# Substitutions in a minibinder against phosphopantetheine adenylyltransferase

Our target was phosphopantetheine adenylyltransferase from Alphaproteobacteria.

Target sequence: MEKIGVYPGSFDPIHKGHIDVVNRALRFVDKLYIAVADSPHKNPLFTLNERKDMIDNEFSNSSSIEVVAFDNLLVEFAKSLNAKVIVIGLRVVSDFEYEFQMVGMNRQLNSEIETVFLMADAQRQSISSNFIRDIARLDGDISNFTTDYVSSKLKEKFNN

Starting minibinder, 63 residues: HFSRRERRLYALFRRLAERAARRGDKDYFYYLRERADYIAIFLGPELGRLMYETADEFFDEVN

Predicted complex (target, then binder):
């Protein structure tokens, strides 16, 4: 049976921590949907299409990865994809009680979908999209945190 | 309008934000913002927005 996973996020933008989690997730699943949230709770730096484009740039040659967008609850979207696994990146600083409570509420919404926490490599633990955006806004060097393509997109966004 | 479990989760999140503020732990606020994004995705945008705004309010008070 093909095991389908969903890796959700805003990916604003994608970074090396996300890429590491994707590569680790492919050890468990046959197909991974990288699901880009079209969430209105904040003003993203990049549009939905820009965020999908940056992810596609990294993974377009993989038959095991598909980039999709969603605007409903994750459990409903994951069910529509026949996904059985939700992948979430875990950090050393993560608060276990908080993460446990969030997963428990999500399982009550759909008990057929399992949440799997994956830890990125130690070098990638401090990378976040928020951090990258802040550094790029100040014209700082982001080459160690994301791809060359994403770096160029960040420079375009802040130099225009 | 939030459920009892949602209010409990928010209370925990708020305590984490308050602790980060007392410690001046600016890096921890990046974690909290990311987790508010996940709450918007998992449980709905209203709770996610509340958490994100709460984290920002505590962070701004530190600075």
């Amino acid at each position: 049976m093909e095991k389908i996973g969903v890796y959700p996020g805003s990916f604003d933008p994608i970074h090396k921590g996300h890429i590491d989690v994707v590569n680790r997730a492919l050890r468990f699943v046959d197909k991974l949907y990288i699901a880009v949230a079209d969430s209105p709770h904040k003003n993203p730096l990049f549009t939905l299409n820009e965020r999908k484009d940056m992810i596609d740039n990294e993974f377009s040659n993989s038959s095991s990865i598909e980039v999709v967008a969603f605007d409903n609850l994750l459990v409903e979207f994951a069910k529509s994809l026949n996904a059985k696994v939700i992948v979430i990146g875990l950090r050393v600083v993560s608060d276990f009680e908080y993460e446990f409570q969030m997963v428990g509420m999500n399982r009550q919404l759909n008990s057929e979908i399992e949440t799997v926490f994956l830890m990125a490599d130690a070098q990638r633990q401090s990378i976040s999209s928020n951090f990258i955006r802040d550094i790029a806004r100040l014209d700082g060097d982001i080459s160690n945190f994301t791809t060359d393509y994403v770096s160029s997109k960040l420079k375009e966004k802040f130099n225009n | 309008h939030f459920s009892r479990r949602e209010r409990r989760l928010y209370a925990l999140f708020r305590r984490l934000a308050e602790r980060a503020a007392r410690r001046g732990d600016k890096d921890y606020f990046y974690y909290l913002r990311e987790r508010a994004d996940y709450i918007a995705i998992f449980l709905g945008p209203e709770l996610g927005r509340l958490m994100y705004e709460t984290a920002d309010e505590f962070f701004d008070e530190v600075n």

Nobody measured binding here; every structure and every effect came from a prediction model.

## Pro45 to Tyr

We began in the binder's third helix, with Pro45 to Tyr. Versus the template, our best design so far, this variant was probably a far weaker binder. The proline had only grazed the target's His41, yet with tyrosine the model found no reliable binding arrangement. Perhaps this spot needed a compact or rigid residue; one faint contact could not explain the result.

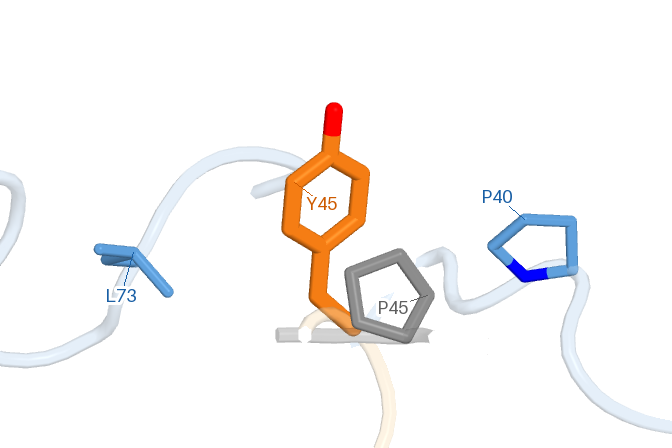
Pro45 to Tyr, overlaid on the template's pose near target Pro40 and Leu73, with the old side chain gray, the new one orange and target residues blue. In every panel, a dashed line is a polar contact in that particular model; the discussion ignores those that don't recur across predictions.

## Ile41 to Leu

In comparison to the template, the binder carrying Ile41 to Leu, in the second helix, showed essentially no change in predicted affinity. Isoleucine had packed against the target's Pro8, Phe70 and Leu74. Leucine reached Ala37 and Phe70 instead, keeping the backbone hydrogen bond to Leu74, while binder Asp37 lost its hydrogen bond to target His41. It looked like an even trade, and we kept isoleucine.

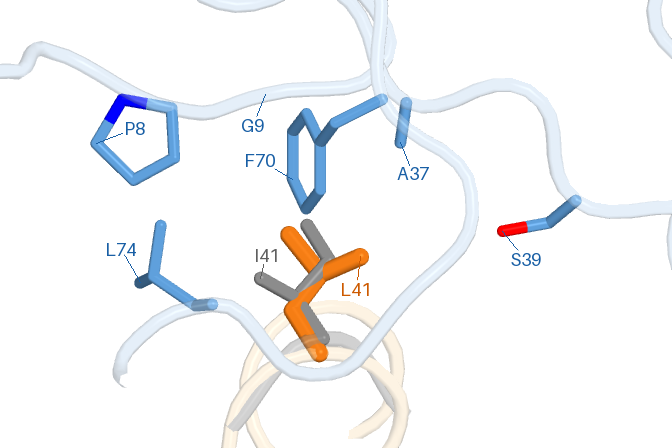
Ile41 to Leu, with target Pro8, Ala37, Phe70 and Leu74.

## Phe13 to Leu, Tyr28 to Gln and Phe42 to Leu

Taken together, Phe13 to Leu, Tyr28 to Gln and Phe42 to Leu appeared to disfavor predicted binding severely. No dependable complex emerged. Three aromatic rings had gone at once: Phe13 from against the target's Tyr98, Tyr28 from Val93, and Phe42 from among Leu74, Ile88, Met102 and Asn106. Lost packing was a plausible cause, but we could not single out one substitution.

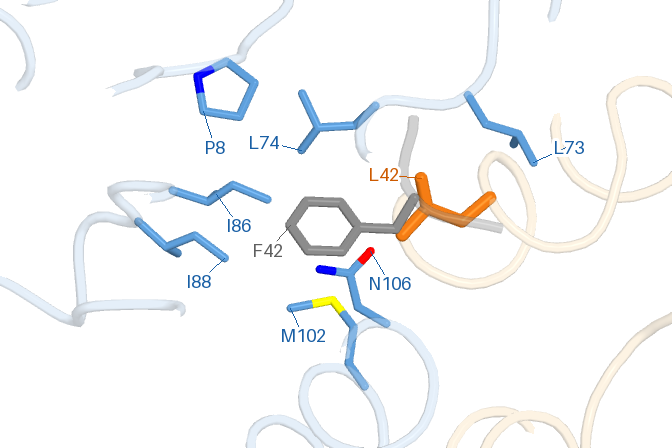
Phe42 to Leu, overlaid on the template's pose, with target Leu74, Ile88, Met102 and Asn106.

## Ile41 to Met

Once Ile41 to Met was introduced, the modelled interaction strengthened. Methionine kept the backbone hydrogen bond to the target's Leu74 and packed against Gly9, Ala37 and Phe70, where isoleucine had touched Pro8, Phe70 and Leu74. Its longer, unbranched side chain presumably fitted this nonpolar patch better than either branched one. This variant became the template.

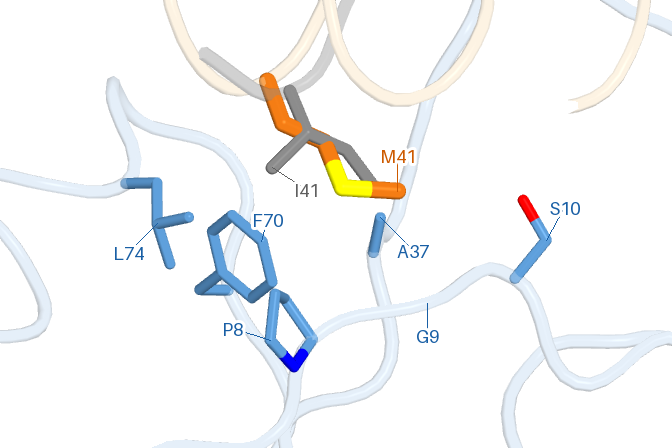
Ile41 to Met, with target Gly9, Ala37, Phe70 and Leu74.

## Leu12 to Ile

Over in the first helix, Leu12 to Ile appeared to have no real effect on predicted binding. Both isomers lay against the target's Glu97 and Tyr98, so the position seemed indifferent to where the side chain branched. Binder Arg33 picked up a contact with target Asn130, to no evident benefit, and the template stood.

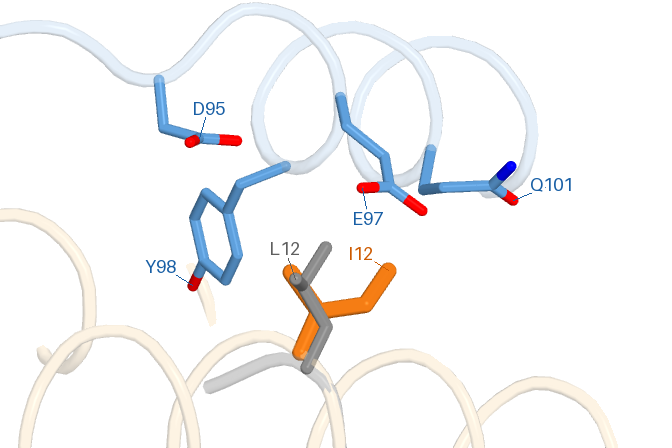
Leu12 to Ile, with target Glu97 and Tyr98.

## Arg5 to Ser

With Arg5 to Ser, near the start of the same helix, affinity was expected to stay put. Arginine had packed on the target's Met105 and hydrogen-bonded to Gln108; the much shorter serine kept only the Met105 contact. That hydrogen bond seemed dispensable in this setting, but with nothing gained we retained arginine.

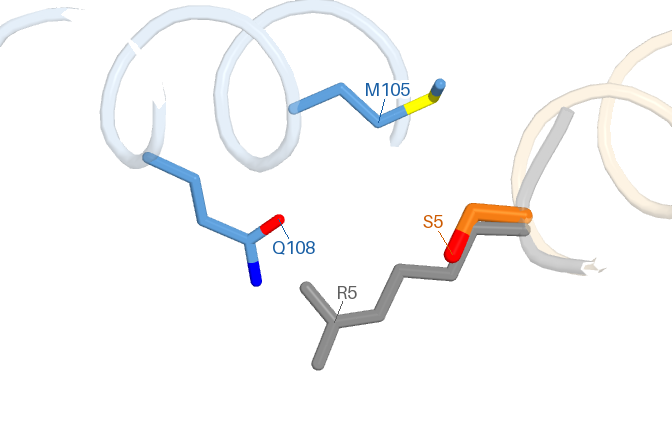
Arg5 to Ser, with target Met105 and Gln108.

## Arg19 to Met

Versus the template, the Arg19 to Met variant was predicted to be the weaker binder. This first-helix arginine had just brushed the target's Asp95, and methionine made no lasting contact. Binder Tyr31 gained a contact with target Arg91, but Arg5 and Glu6 came off target Met105, and Leu16 off Asp95. Perhaps the positive charge near that aspartate had helped seat the helix.

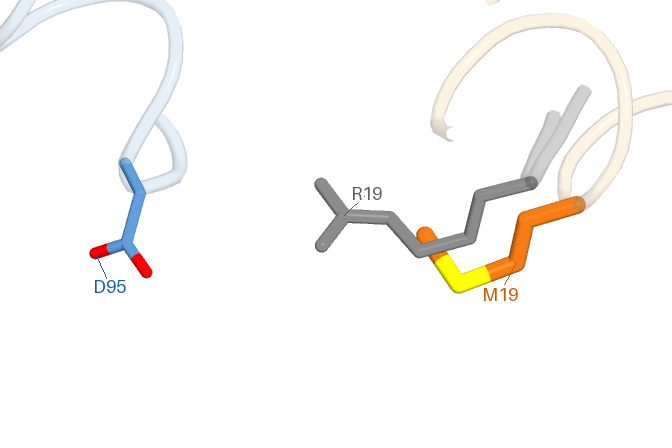
Arg19 to Met, with target Asp95.

## Phe42 to Glu

The binder carrying Phe42 to Glu, in the second helix, showed a loss of computed affinity. The ring had nestled among the target's Leu74, Ile86, Ile88, Met102 and Asn106. Glutamate hydrogen-bonded to Asn106 but lost both isoleucines, and binder Arg35 lost its hydrogen bond to the backbone of target Gly89. One new bond probably could not pay for putting a charge in a greasy pocket.

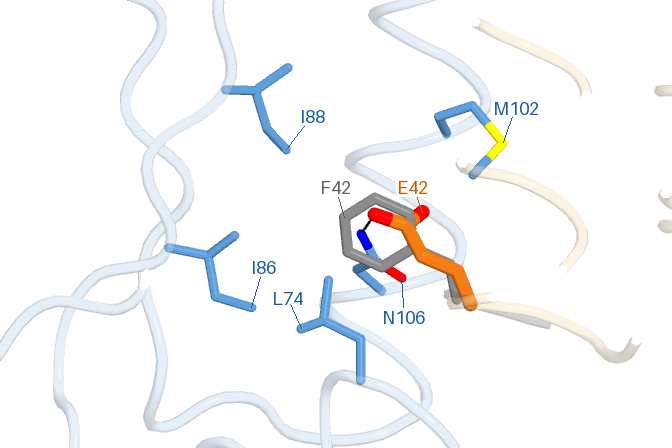
Phe42 to Glu, with target Leu74, Ile86, Ile88, Met102 and Asn106.

## Glu34 to Gln

Taken on its own, Glu34 to Gln appeared to disfavor binding in the model. From the second helix, glutamate had formed a salt bridge with the target's Arg91. Glutamine, similar in shape but neutral, held no steady contact, and binder Tyr38 lost its hydrogen bond to the backbone of target Pro8. So the charge itself seemed to matter.

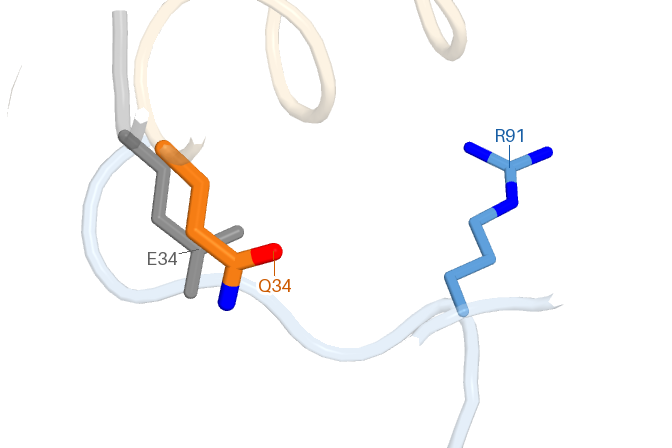
Glu34 to Gln, with target Arg91.

## Ile39 to Met

Once Ile39 to Met was introduced, the predicted interaction persisted much as before. Isoleucine, also on the second helix, had touched the target's Tyr98 and Met102; methionine touched only Met102. Packing on Tyr98 from here evidently counted for little, and we left the template alone.

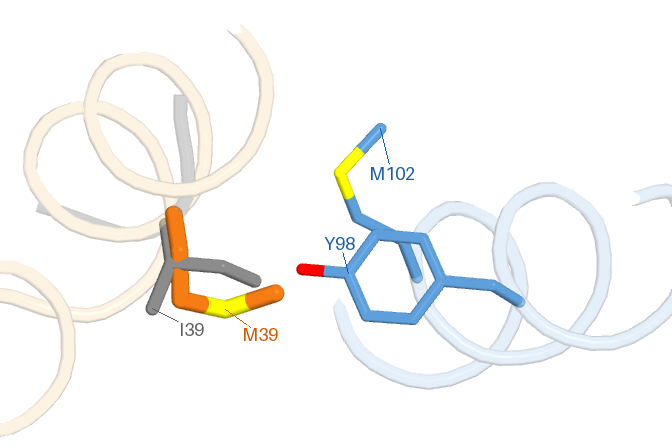
Ile39 to Met, with target Tyr98 and Met102.

## Met41 to Gln

Met41 to Gln appeared to impair predicted binding drastically. Methionine had packed on the target's Gly9, Ala37 and Phe70, with a backbone hydrogen bond to Leu74; with glutamine, the model could not place the binder with confidence. The two side chains are similar in length, which pointed to the polar amide as the problem on this nonpolar patch.

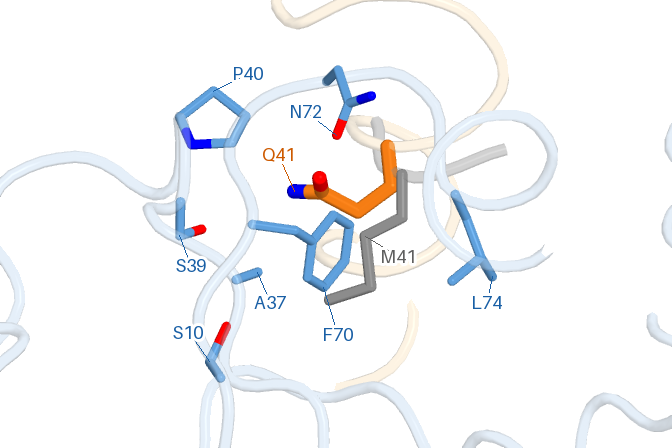
Met41 to Gln, with target Ala37, Phe70 and Leu74.

## Phe13 to Leu, Tyr30 to His and Pro45 to Phe

With Phe13 to Leu, Tyr30 to His and Pro45 to Phe, one in each helix, affinity was expected to fall steeply. Leu13 hardly reached the target's Tyr98. His30 kept the tyrosine's contacts with target Asn130 and Phe131 but lost Asp134, hydrogen bond included. Phe45 packed on target His41 more than proline had. Losing Phe13 and placing an aromatic at 45 each echoed an earlier poor round, but the blame could not be divided.

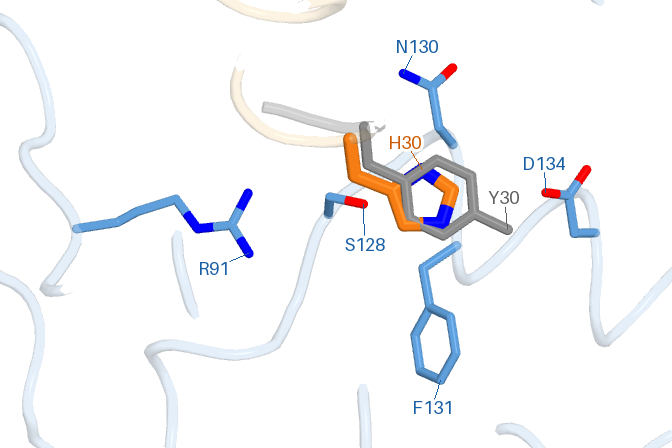
Tyr30 to His, with target Asn130, Phe131 and Asp134.

## Tyr28 to Arg

Versus the template, the Tyr28 to Arg variant was probably a much weaker binder. Tyrosine, early in the second helix, had rested on the target's Val93, and without it no convincing complex was predicted. The ring may have covered that valine, or supported the binder's own fold, in a way arginine could not. That would also fit the earlier triple containing Gln28.

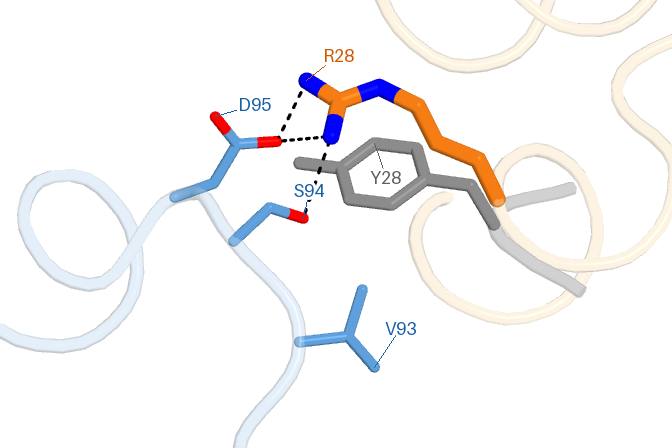
Tyr28 to Arg, with target Val93, Ser94 and Asp95.

## Arg49 to Gln

The binder carrying Arg49 to Gln, in the third helix, showed about the same predicted affinity as the template. Arginine had made only glancing contact with the target's His41, and glutamine packed against it. The charge seemed unnecessary here, but the closer contact bought nothing, so arginine stayed.

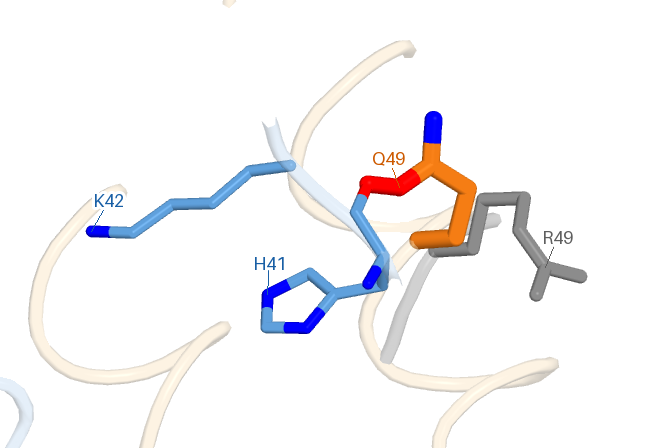
Arg49 to Gln, with target His41 and Lys42.

## Tyr38 to Leu

Taken on its own, Tyr38 to Leu appeared to favor predicted binding. Tyrosine, on the second helix, had packed on the target's Pro8 and Ile88 and hydrogen-bonded to the Pro8 backbone. Leucine gave up Pro8, kept Ile88 and added Met102. A snugger hydrophobic fit presumably outweighed the lost bond, and Leu38 joined Met41 in the template.

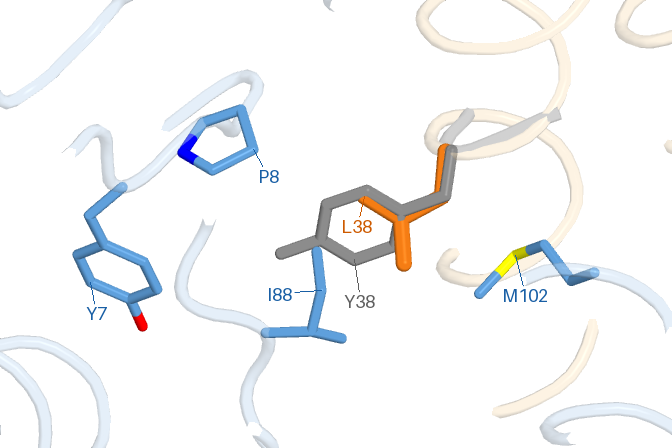
Tyr38 to Leu, with target Pro8, Ile88 and Met102.

## Leu12 to Ile, with Leu38 present

When Leu12 to Ile was introduced into this template, the modelled interaction was essentially unaltered. Isoleucine again took over leucine's contacts with the target's Glu97 and Tyr98, and binder Leu9 added one with target Gln101. Either isomer seemed to serve, so we kept leucine.

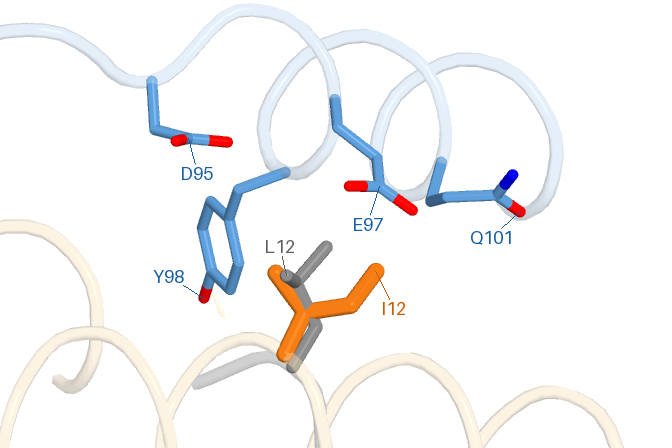
Leu12 to Ile, with target Glu97, Tyr98 and Gln101.

## Arg5 to Ser, with Leu38 present

Arg5 to Ser appeared to impair predicted binding on this template. Serine lost the hydrogen bond to the target's Gln108 and scarcely touched Met105. Further off, binder Asp27 and Tyr31 gained contacts with target Arg91, but Glu34 lost its salt bridge there, and Tyr31 its hydrogen bond to the backbone of target Asp95. A previously neutral substitution now seemed to unsettle the wider interface, and we did not keep it.

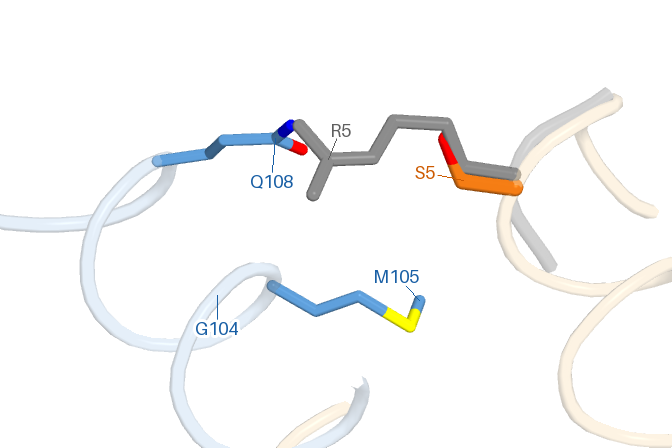
Arg5 to Ser, with target Met105 and Gln108.

## Arg5 to Ser, Ala21 to Val and Ile39 to Thr

With Arg5 to Ser, Ala21 to Val and Ile39 to Thr together, affinity was predicted to increase. Ser5 lost the target's Gln108 but held Met105. Position 21, in the first helix, stayed out of steady contact. Thr39 exchanged packing on target Met102 for a hydrogen bond to Tyr98, while binder Leu9 gained a contact with Met102, and Met51 one with Tyr98.

Serine alone had hurt on this template, suggesting that one or both companions compensated, though neither was tested separately. All three were carried forward.

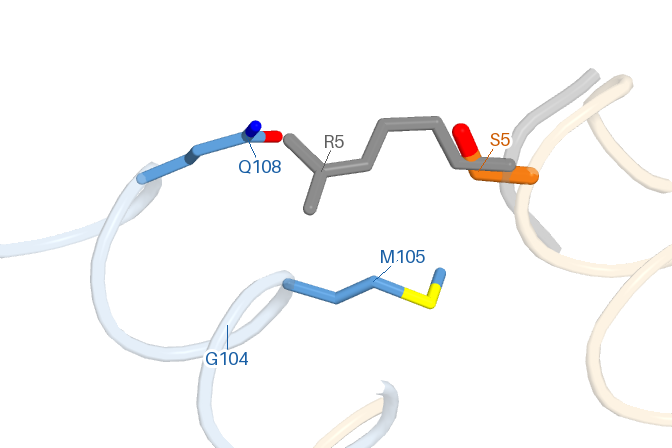
Arg5 to Ser, with target Gly104, Met105 and Gln108.

## What this target wants from a binder

That round gave us the best design overall, carrying Ser5, Val21, Leu38, Thr39 and Met41. It had a confidently modelled interface and was predicted to bind far better than the starting design.

Final sequence: HFSRSERRLYALFRRLAERAVRRGDKDYFYYLRERADLTAMFLGPELGRLMYETADEFFDEVN

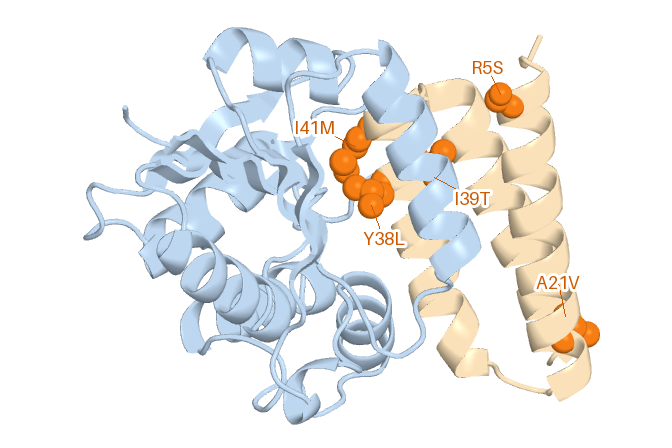
The final complex, with the target pale blue, the binder pale orange and side chains that differ from the start as orange spheres.

The predictions favored a hydrophobic cluster on the binder's second helix: leucine at 38 against the target's Ile88 and Met102, methionine at 41 against Ala37 and Phe70, and phenylalanine at 42 in the pocket around Leu74 and Ile88. They also favored keeping Tyr28 on target Val93, Glu34 paired with target Arg91, and Arg19 near target Asp95.

Binder Tyr31, Arg35 and Asp37 made polar contacts with the target's Glu99 and Lys42 but were never varied. Phe13 and Tyr30 were replaced only in combinations that fared badly, so keeping them looked prudent. Positions 12, 39 and 49 were more tolerant, and serine at 5 depended on its context.

What the predictions disfavored was a polar or charged side chain at 41 or 42, loss of the charge at 19 or 34, loss of the ring at 28, and a bulky aromatic in place of Pro45.